# Side-chain changes in a nanobody directed at a PilZ domain

A phenylalanine, set between an alanine and an aspartate on a β-strand, is the only aromatic residue at the site studied here on a PilZ domain-containing protein from Bradyrhizobium. The binder is a nanobody (VHH). All structures are computed, and every statement about binding is inferred from them rather than measured.

Target sequence: MNNRIGERHEVLQAGTISFRGSAFDCTIHNISIGGANLEVGNGLKIPDSFRLLIDPEFGNRHCHVVWRKERRIGVAFD

Starting nanobody: QVQLVESGGGSVQAGGSLRLSCAASGYTRNLRIMGWFRQAPGKEREGVAALIVIVGVTYYADSVKGRFTVSLDNAKNTVYLQMNSLKPEDTALYYCAANLGIRGRLLDPSLYKYWGQGTQVTVSA

Here is the predicted structure of the unmutated complex.
Amino acid sequence: MNNRIGERHEVLQAGTISFRGSAFDCTIHNISIGGANLEVGNGLKIPDSFRLLIDPEFGNRHCHVVWRKERRIGVAFD
Amino acid sequence: QVQLVESGGGSVQAGGSLRLSCAASGYTRNLRIMGWFRQAPGKEREGVAALIVIVGVTYYADSVKGRFTVSLDNAKNTVYLQMNSLKPEDTALYYCAANLGIRGRLLDPSLYKYWGQGTQVTVSA
């Protein structure tokens, strides 16, 4: 992948948002060491804090929402 | 186009253990979640355990936490439910279920499109 510190990588990868016994598929549009841009299904109530479940290589990250726009959610990793 | 076949049910005395297996076949590479459910006579089907396939994250009903463990053998496309310290209240028909997506409560039967035929577990006092 790219060597720039803090650089977001365009990935279009499947992910899962998980909170309190519920989970929702999402698309990860880009991801960096500090955060990610997620797309979720229409009408979903995604809380301000959750775990983002990715593949075993990247792992699972607790995160919080920084912005929301339509079906996109920008998150920062905690 | 996913088929699920449970096995491993049987009769045991309270305090005993059983391991259920659920073999998945067909269009399995896109499965996102697998779960175990149970239904006792005269009761609604209830969620027991779920496993999110990609990352191996698990979730359990409070009534089985610490006693039951769900696991996946990817090489065999098989999900297991290890049931320890069984109680008469665990007596039920146990179903394996699966879905190609995740959108909701992990122990909600409506999340799951594919279902097995069930395997009976009977726990005597």

Numbering is sequential along each chain rather than by an antibody scheme. Target residues are marked as such, and all others are the binder's.

Initially, CDR3 runs alongside the strand bearing target F24. The backbones of I102, G104 and L106 hydrogen-bond to those of target D25, A23 and G21, respectively. In CDR2, V55 and V57 rest on target L53, and Y59 on target G21. R32 of CDR1 reaches target T16 and D25. Each step alters the working design, the best so far.

## Step 1

The R32->K/I52->Y/R103->L variant shows poorer predicted binding and is set aside. In CDR1, lysine keeps the salt bridge to target D25 but drops the hydrogen bond to target T16. In CDR3, leucine retains target F24 while losing target L44 and the bond to the target N42 backbone. The larger Y52 in CDR2 gains packing and a hydrogen bond to target S18, but the pose shifts and V57 leaves target L53.

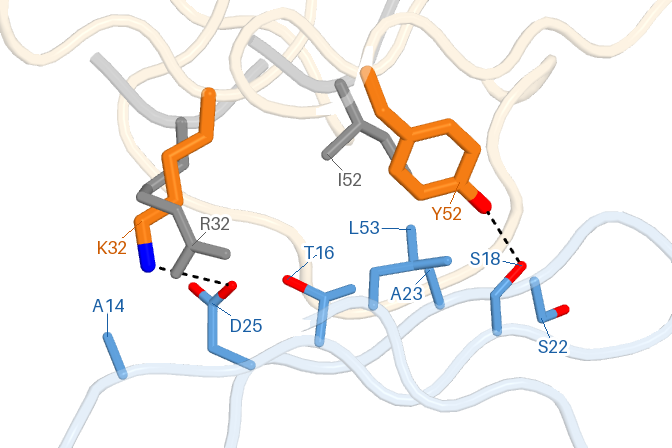
I52->Y and R32->K near target T16, S18, D25 and L53, with old side chains gray, new ones orange and target residues blue. Dashes in these pictures mark polar contacts in a single prediction; the description keeps to bonds found in a majority of the models.

## Step 2

Against the target, I102->Y/G104->L/R105->Y makes for a far worse binder in the prediction. No reliable pose emerges. I102 and G104 previously paired with the target backbone, while R105 only grazed target G21 and S22. Added bulk along this CDR3 stretch may keep the backbones apart.

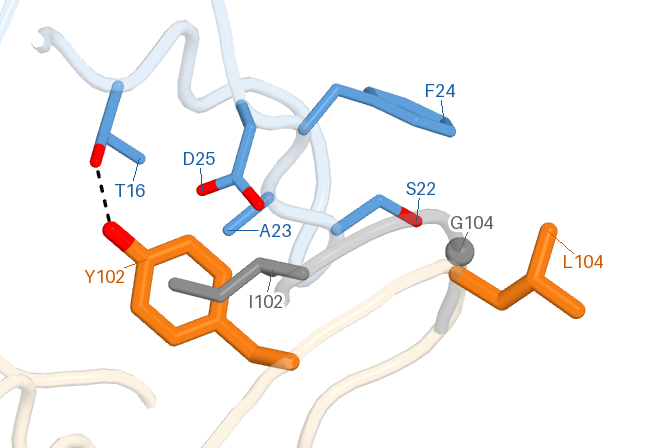
I102->Y and G104->L beside target A23, F24 and D25.

## Step 3

Were the binder to take on I102->P/G104->H/R105->Y, the expected result would be a large loss of binding. The model again cannot place the nanobody with confidence. Proline lacks the amide hydrogen that a backbone can donate to target D25, and histidine puts a ring where glycine lay against target A23. Either could disturb the pairing.

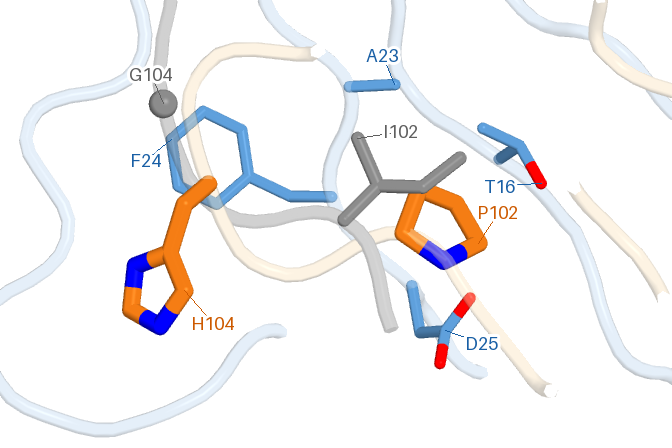
I102->P and G104->H with target T16, A23, F24 and D25.

## Step 4

The V57->E/Y59->M/I102->S variant is predicted to perform on par with the working design, which is retained. E57 trades packing on target L53 for a salt bridge to target R51 and a hydrogen bond to target S18. M59 still covers target G21, and S102 preserves the backbone pairing with target D25 while bonding to the target A23 backbone. The pose shifts and CDR3 sheds some packing, so gains and losses may cancel.

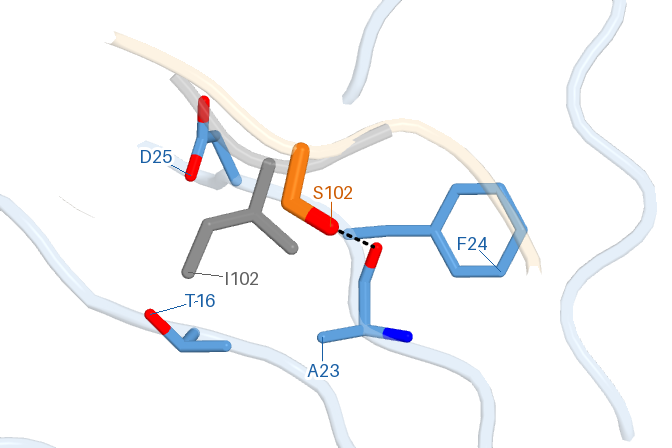
I102->S next to target T16, A23 and D25.

## Step 5

The Y59->F/R103->Q/G104->L variant shows much poorer predicted binding, with no dependable pose. The changes remove a hydroxyl near target G21, shorten the side chain over target F24 and replace the glycine paired with target A23. That glycine is the one position shared with steps 2 and 3, which makes its loss the leading suspect.

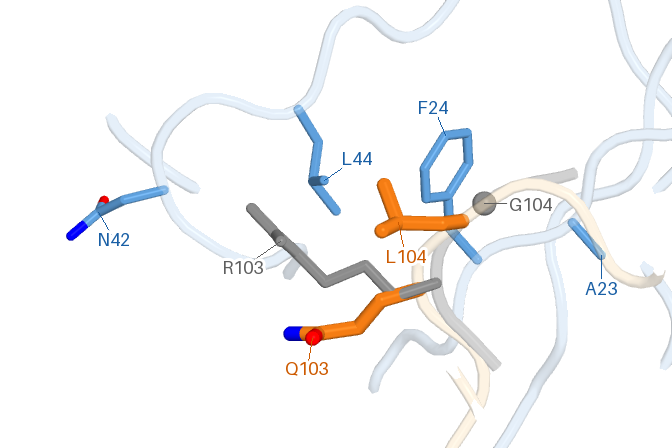
R103->Q and G104->L with target A23, F24, N42 and L44.

## Step 6

In the model, L100->S/R103->Q/L106->V makes for a better binder, and it becomes the working design. Q103 still lies on target F24 and L44, without arginine's bond to target N42. The shorter V106 gives up packing but keeps its backbone bond to target G21, and position 100 makes no steady contact as either residue. The pose shifts and Y59 gains a hydrogen bond to target S18, a possible source of the improvement.

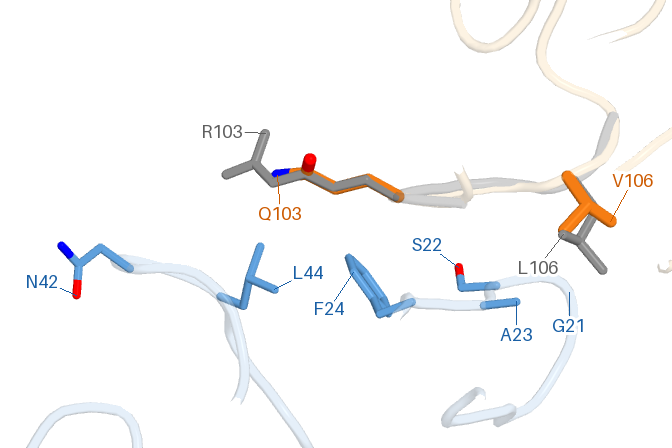
R103->Q and L106->V along target G21, S22, A23 and F24.

## Step 7

With Y59->T/I102->P/G104->Q, the expected result is a large loss of binding, and no pose is trustworthy. Threonine is probably too short to reach target S18 as tyrosine did. The other changes again strike the CDR3 residues paired with target A23 and D25.

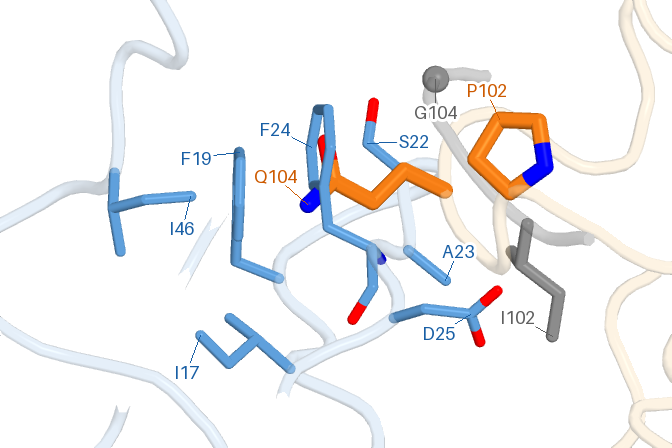
I102->P and G104->Q near target A23, F24 and D25, with the variant laid onto the earlier design's pose.

## Step 8

The I54->N/V57->Y/S110->E variant is predicted to outperform the working design and replaces it. Valine at position 57 reached only target L53, whereas tyrosine also lies against target R51 and N60. An aromatic ring suits this patch because it can cover both a leucine and the long side chain of an arginine. N54 only brushes target P56, as isoleucine did, and position 110 stays out of steady contact, so Y57 is the likeliest contributor.

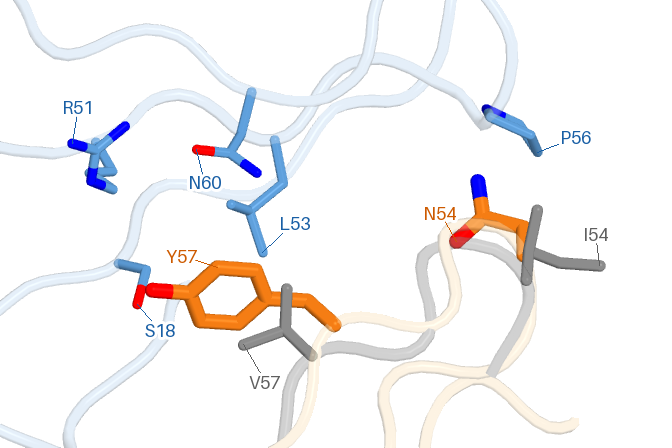
V57->Y and I54->N with target R51, L53, P56 and N60.

## Step 9

The I102->R/G104->F/R105->S variant shows far poorer computed binding and cannot be placed reliably. Arginine might have complemented target D25, and serine replaces a residue that hardly met the target. Phenylalanine, however, is another large substitute for G104, and may be incompatible with close pairing to target A23.

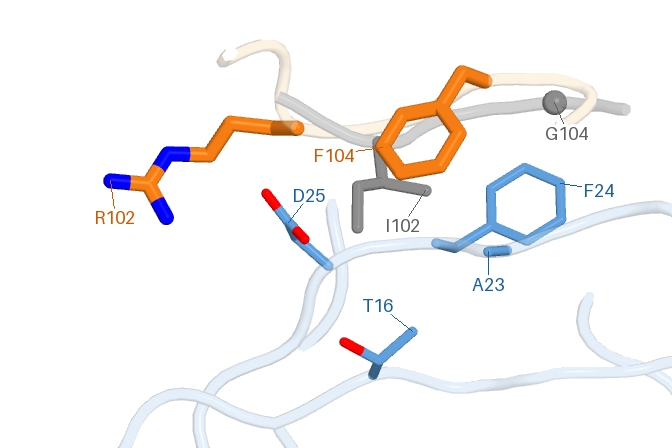
I102->R and G104->F beside target A23, F24 and D25.

## Step 10

Against the target, N54->L/Y57->E/G101->A makes for a worse binder by prediction. E57 forms a salt bridge with target R51 and still touches target L53, but loses target N60, while V55 parts from target D55. L54 and A101 remain marginal, near target P56 and D25 respectively. An exposed charge pair seems not to replace the ring's broad coverage.

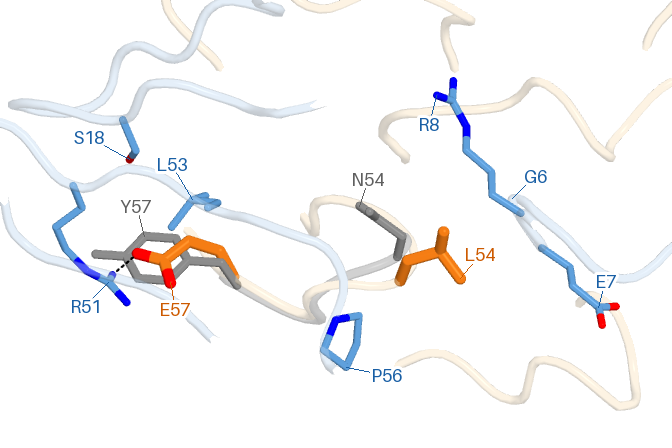
Y57->E and N54->L near target R51, L53 and P56, with the old binder laid onto the new pose.

## Step 11

Were the binder to adopt V55->I/Y59->F/I102->Y, predicted binding would fall sharply. Y102 packs against target T16 and hydrogen-bonds to it, but the backbone bonds to target D25 disappear, as does the bond from R32 to target T16. F59 has no hydroxyl for target S18, and I55 holds target L53 but not target D55. The new side-chain contacts apparently cannot repay these losses.

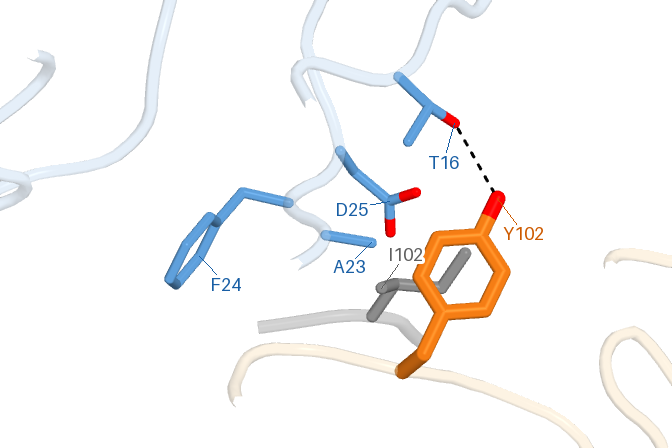
I102->Y with target T16, A23 and D25.

## Step 12

The R32->K/N54->S/R105->E variant is expected to perform about as well as the working design, which stays in place. As in step 1, K32 keeps the salt bridge to target D25 without bonding to target T16, so that bond looks dispensable. S54 and E105 remain at the fringe, and even the charge reversal at position 105 appears tolerated.

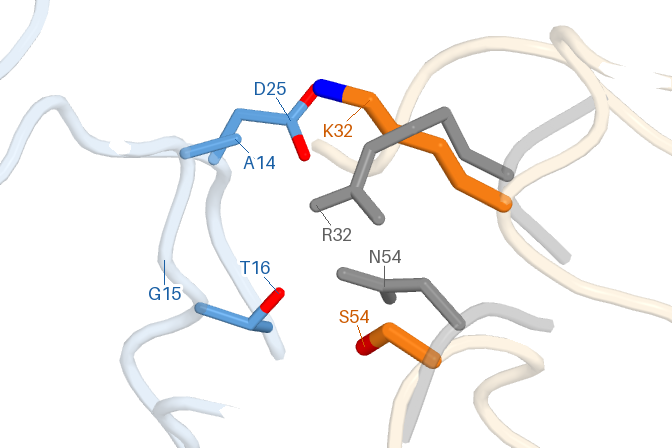
R32->K and N54->S, with target G15, T16 and D25.

## Step 13

The Y57->V/Q103->E/R105->E variant shows poorer predicted binding. Returning to valine leaves only target L53 covered, giving up target R51 and N60. E103 rests on target F24 as glutamine did, and E105 was tolerated in step 12. The missing ring is the simplest explanation, although the added negative charge may contribute.

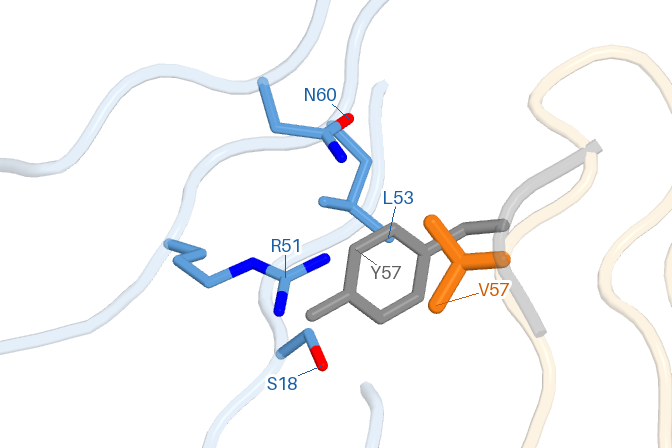
Y57->V facing target R51, L53 and N60.

## Step 14

Y57->R/G101->N/I102->P makes for a much worse binder in the model. R57 loses the tyrosine's packing and brings a positive charge close to target R51, where repulsion is likely. N101 gains a hydrogen bond to target D25, but P102 keeps only part of the original backbone bonding to that residue. Both the CDR2 patch and the strand pairing are therefore affected.

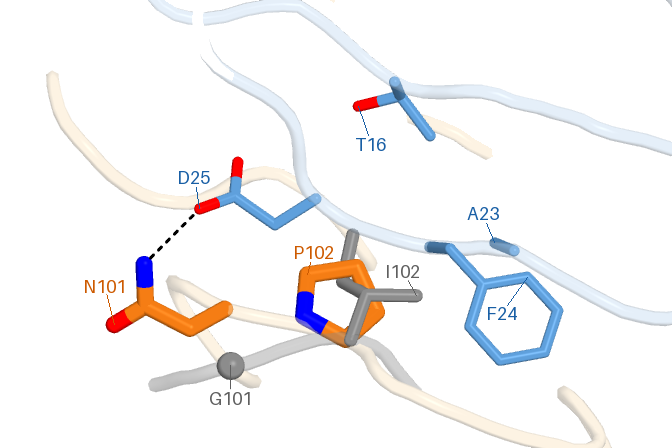
I102->P and G101->N beside target A23, F24 and D25.

## Step 15

On taking I52->Y/Y57->L/R105->G, the binder would be expected to suffer a large loss of binding. L57, like valine, reaches only target L53, and G105 stays peripheral. Y52 spreads onto target T16 and A23, but Y59 loses its bond to target S18 and V106 leaves target A23. As in step 1, tyrosine at position 52 coincides with neighbors losing contacts, which suggests crowding.

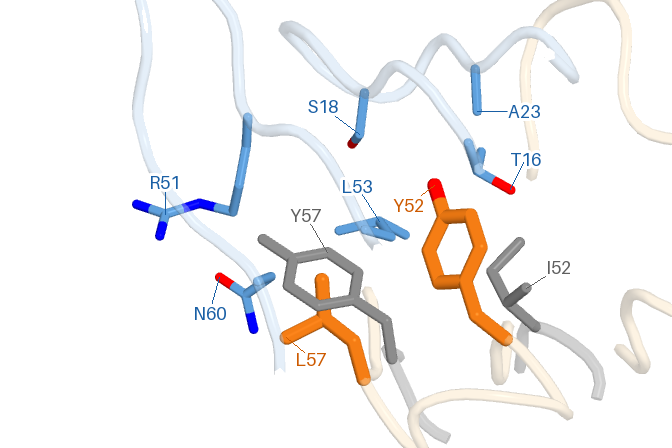
I52->Y and Y57->L with target T16, S18, A23, R51 and L53.

## Step 16

The L31->I/R32->N/G101->A variant is predicted to perform better than the working design and is carried forward. N32 abandons both the salt bridge to target D25 and the hydrogen bond to target T16, and I102 now packs on that threonine. I31 has no steady contact, and A101 only skims target D25. Removing the long arginine may let CDR3 settle closer, but the contacts do not fully explain the gain.

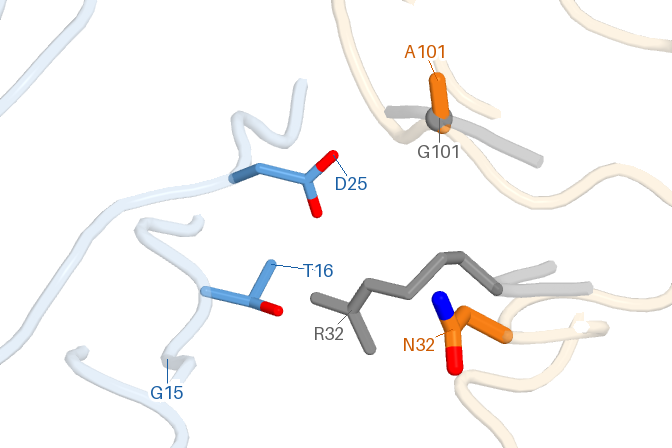
R32->N and G101->A near target G15, T16 and D25.

## Step 17

The V55->R/Q103->V/R105->L variant shows poorer predicted binding and is not kept. R55 hydrogen-bonds to the backbones of target A14 and I54 and retains target L53, but no longer packs on target D55. V103 gains packing on target F24, and L105 stays marginal. Meanwhile I52 loses target L53 and I102 loses target T16, suggesting that the long arginine displaces nonpolar packing.

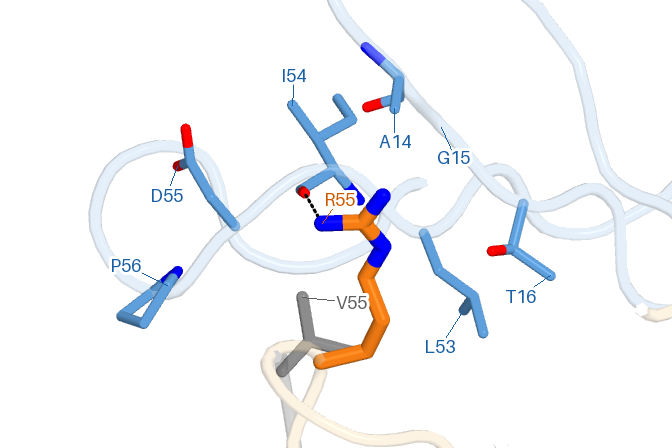
V55->R among target A14, G15, L53, I54 and D55.

## The final design

The best design is that of step 16, which also carries the changes from steps 6 and 8. Its predicted binding is far better than that of the starting nanobody, and its interface is modelled with confidence.

Final nanobody: QVQLVESGGGSVQAGGSLRLSCAASGYTRNINIMGWFRQAPGKEREGVAALIVNVGYTYYADSVKGRFTVSLDNAKNTVYLQMNSLKPEDTALYYCAANSAIQGRVLDPELYKYWGQGTQVTVSA

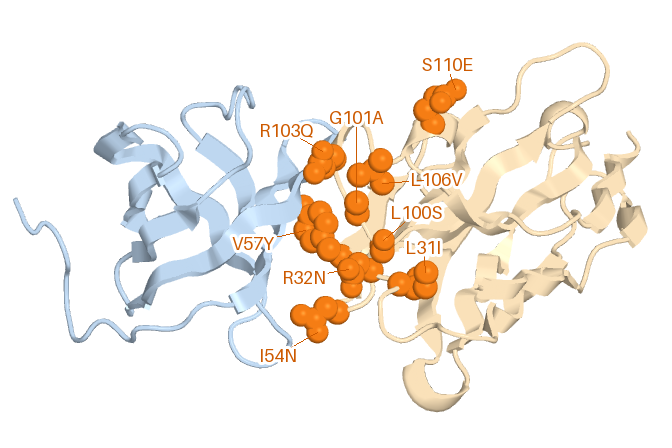
The whole final complex, with the target pale blue, the binder pale orange and side chains that differ from the start as orange spheres.

## What this target wants from a binder

The predictions favor a CDR3 that pairs backbone to backbone with target G21, A23 and D25 through positions 106, 104 and 102. Glycine is preferred at 104, since every variant replacing it lacks a reliable pose, although none changes it alone. Isoleucine at 102 adds packing on target T16 and A23. Serine appears tolerable there, while proline, tyrosine and arginine occur only in much poorer variants. Valine suffices at 106.

In CDR2, the predictions favor compact nonpolar residues around target L53, namely I52 and V55. They also favor tyrosine at 57 to span target R51, L53 and N60, and tyrosine at 59 to cover target G21 and bond to target S18. Positions 54 and 105 appear permissive, and the salt bridge from position 32 is unnecessary.

The features to avoid, on these predictions, are added bulk at 52 or 55, an aliphatic or charged replacement for Y57, especially a positive one facing target R51, and anything that interrupts the backbone pairing of CDR3.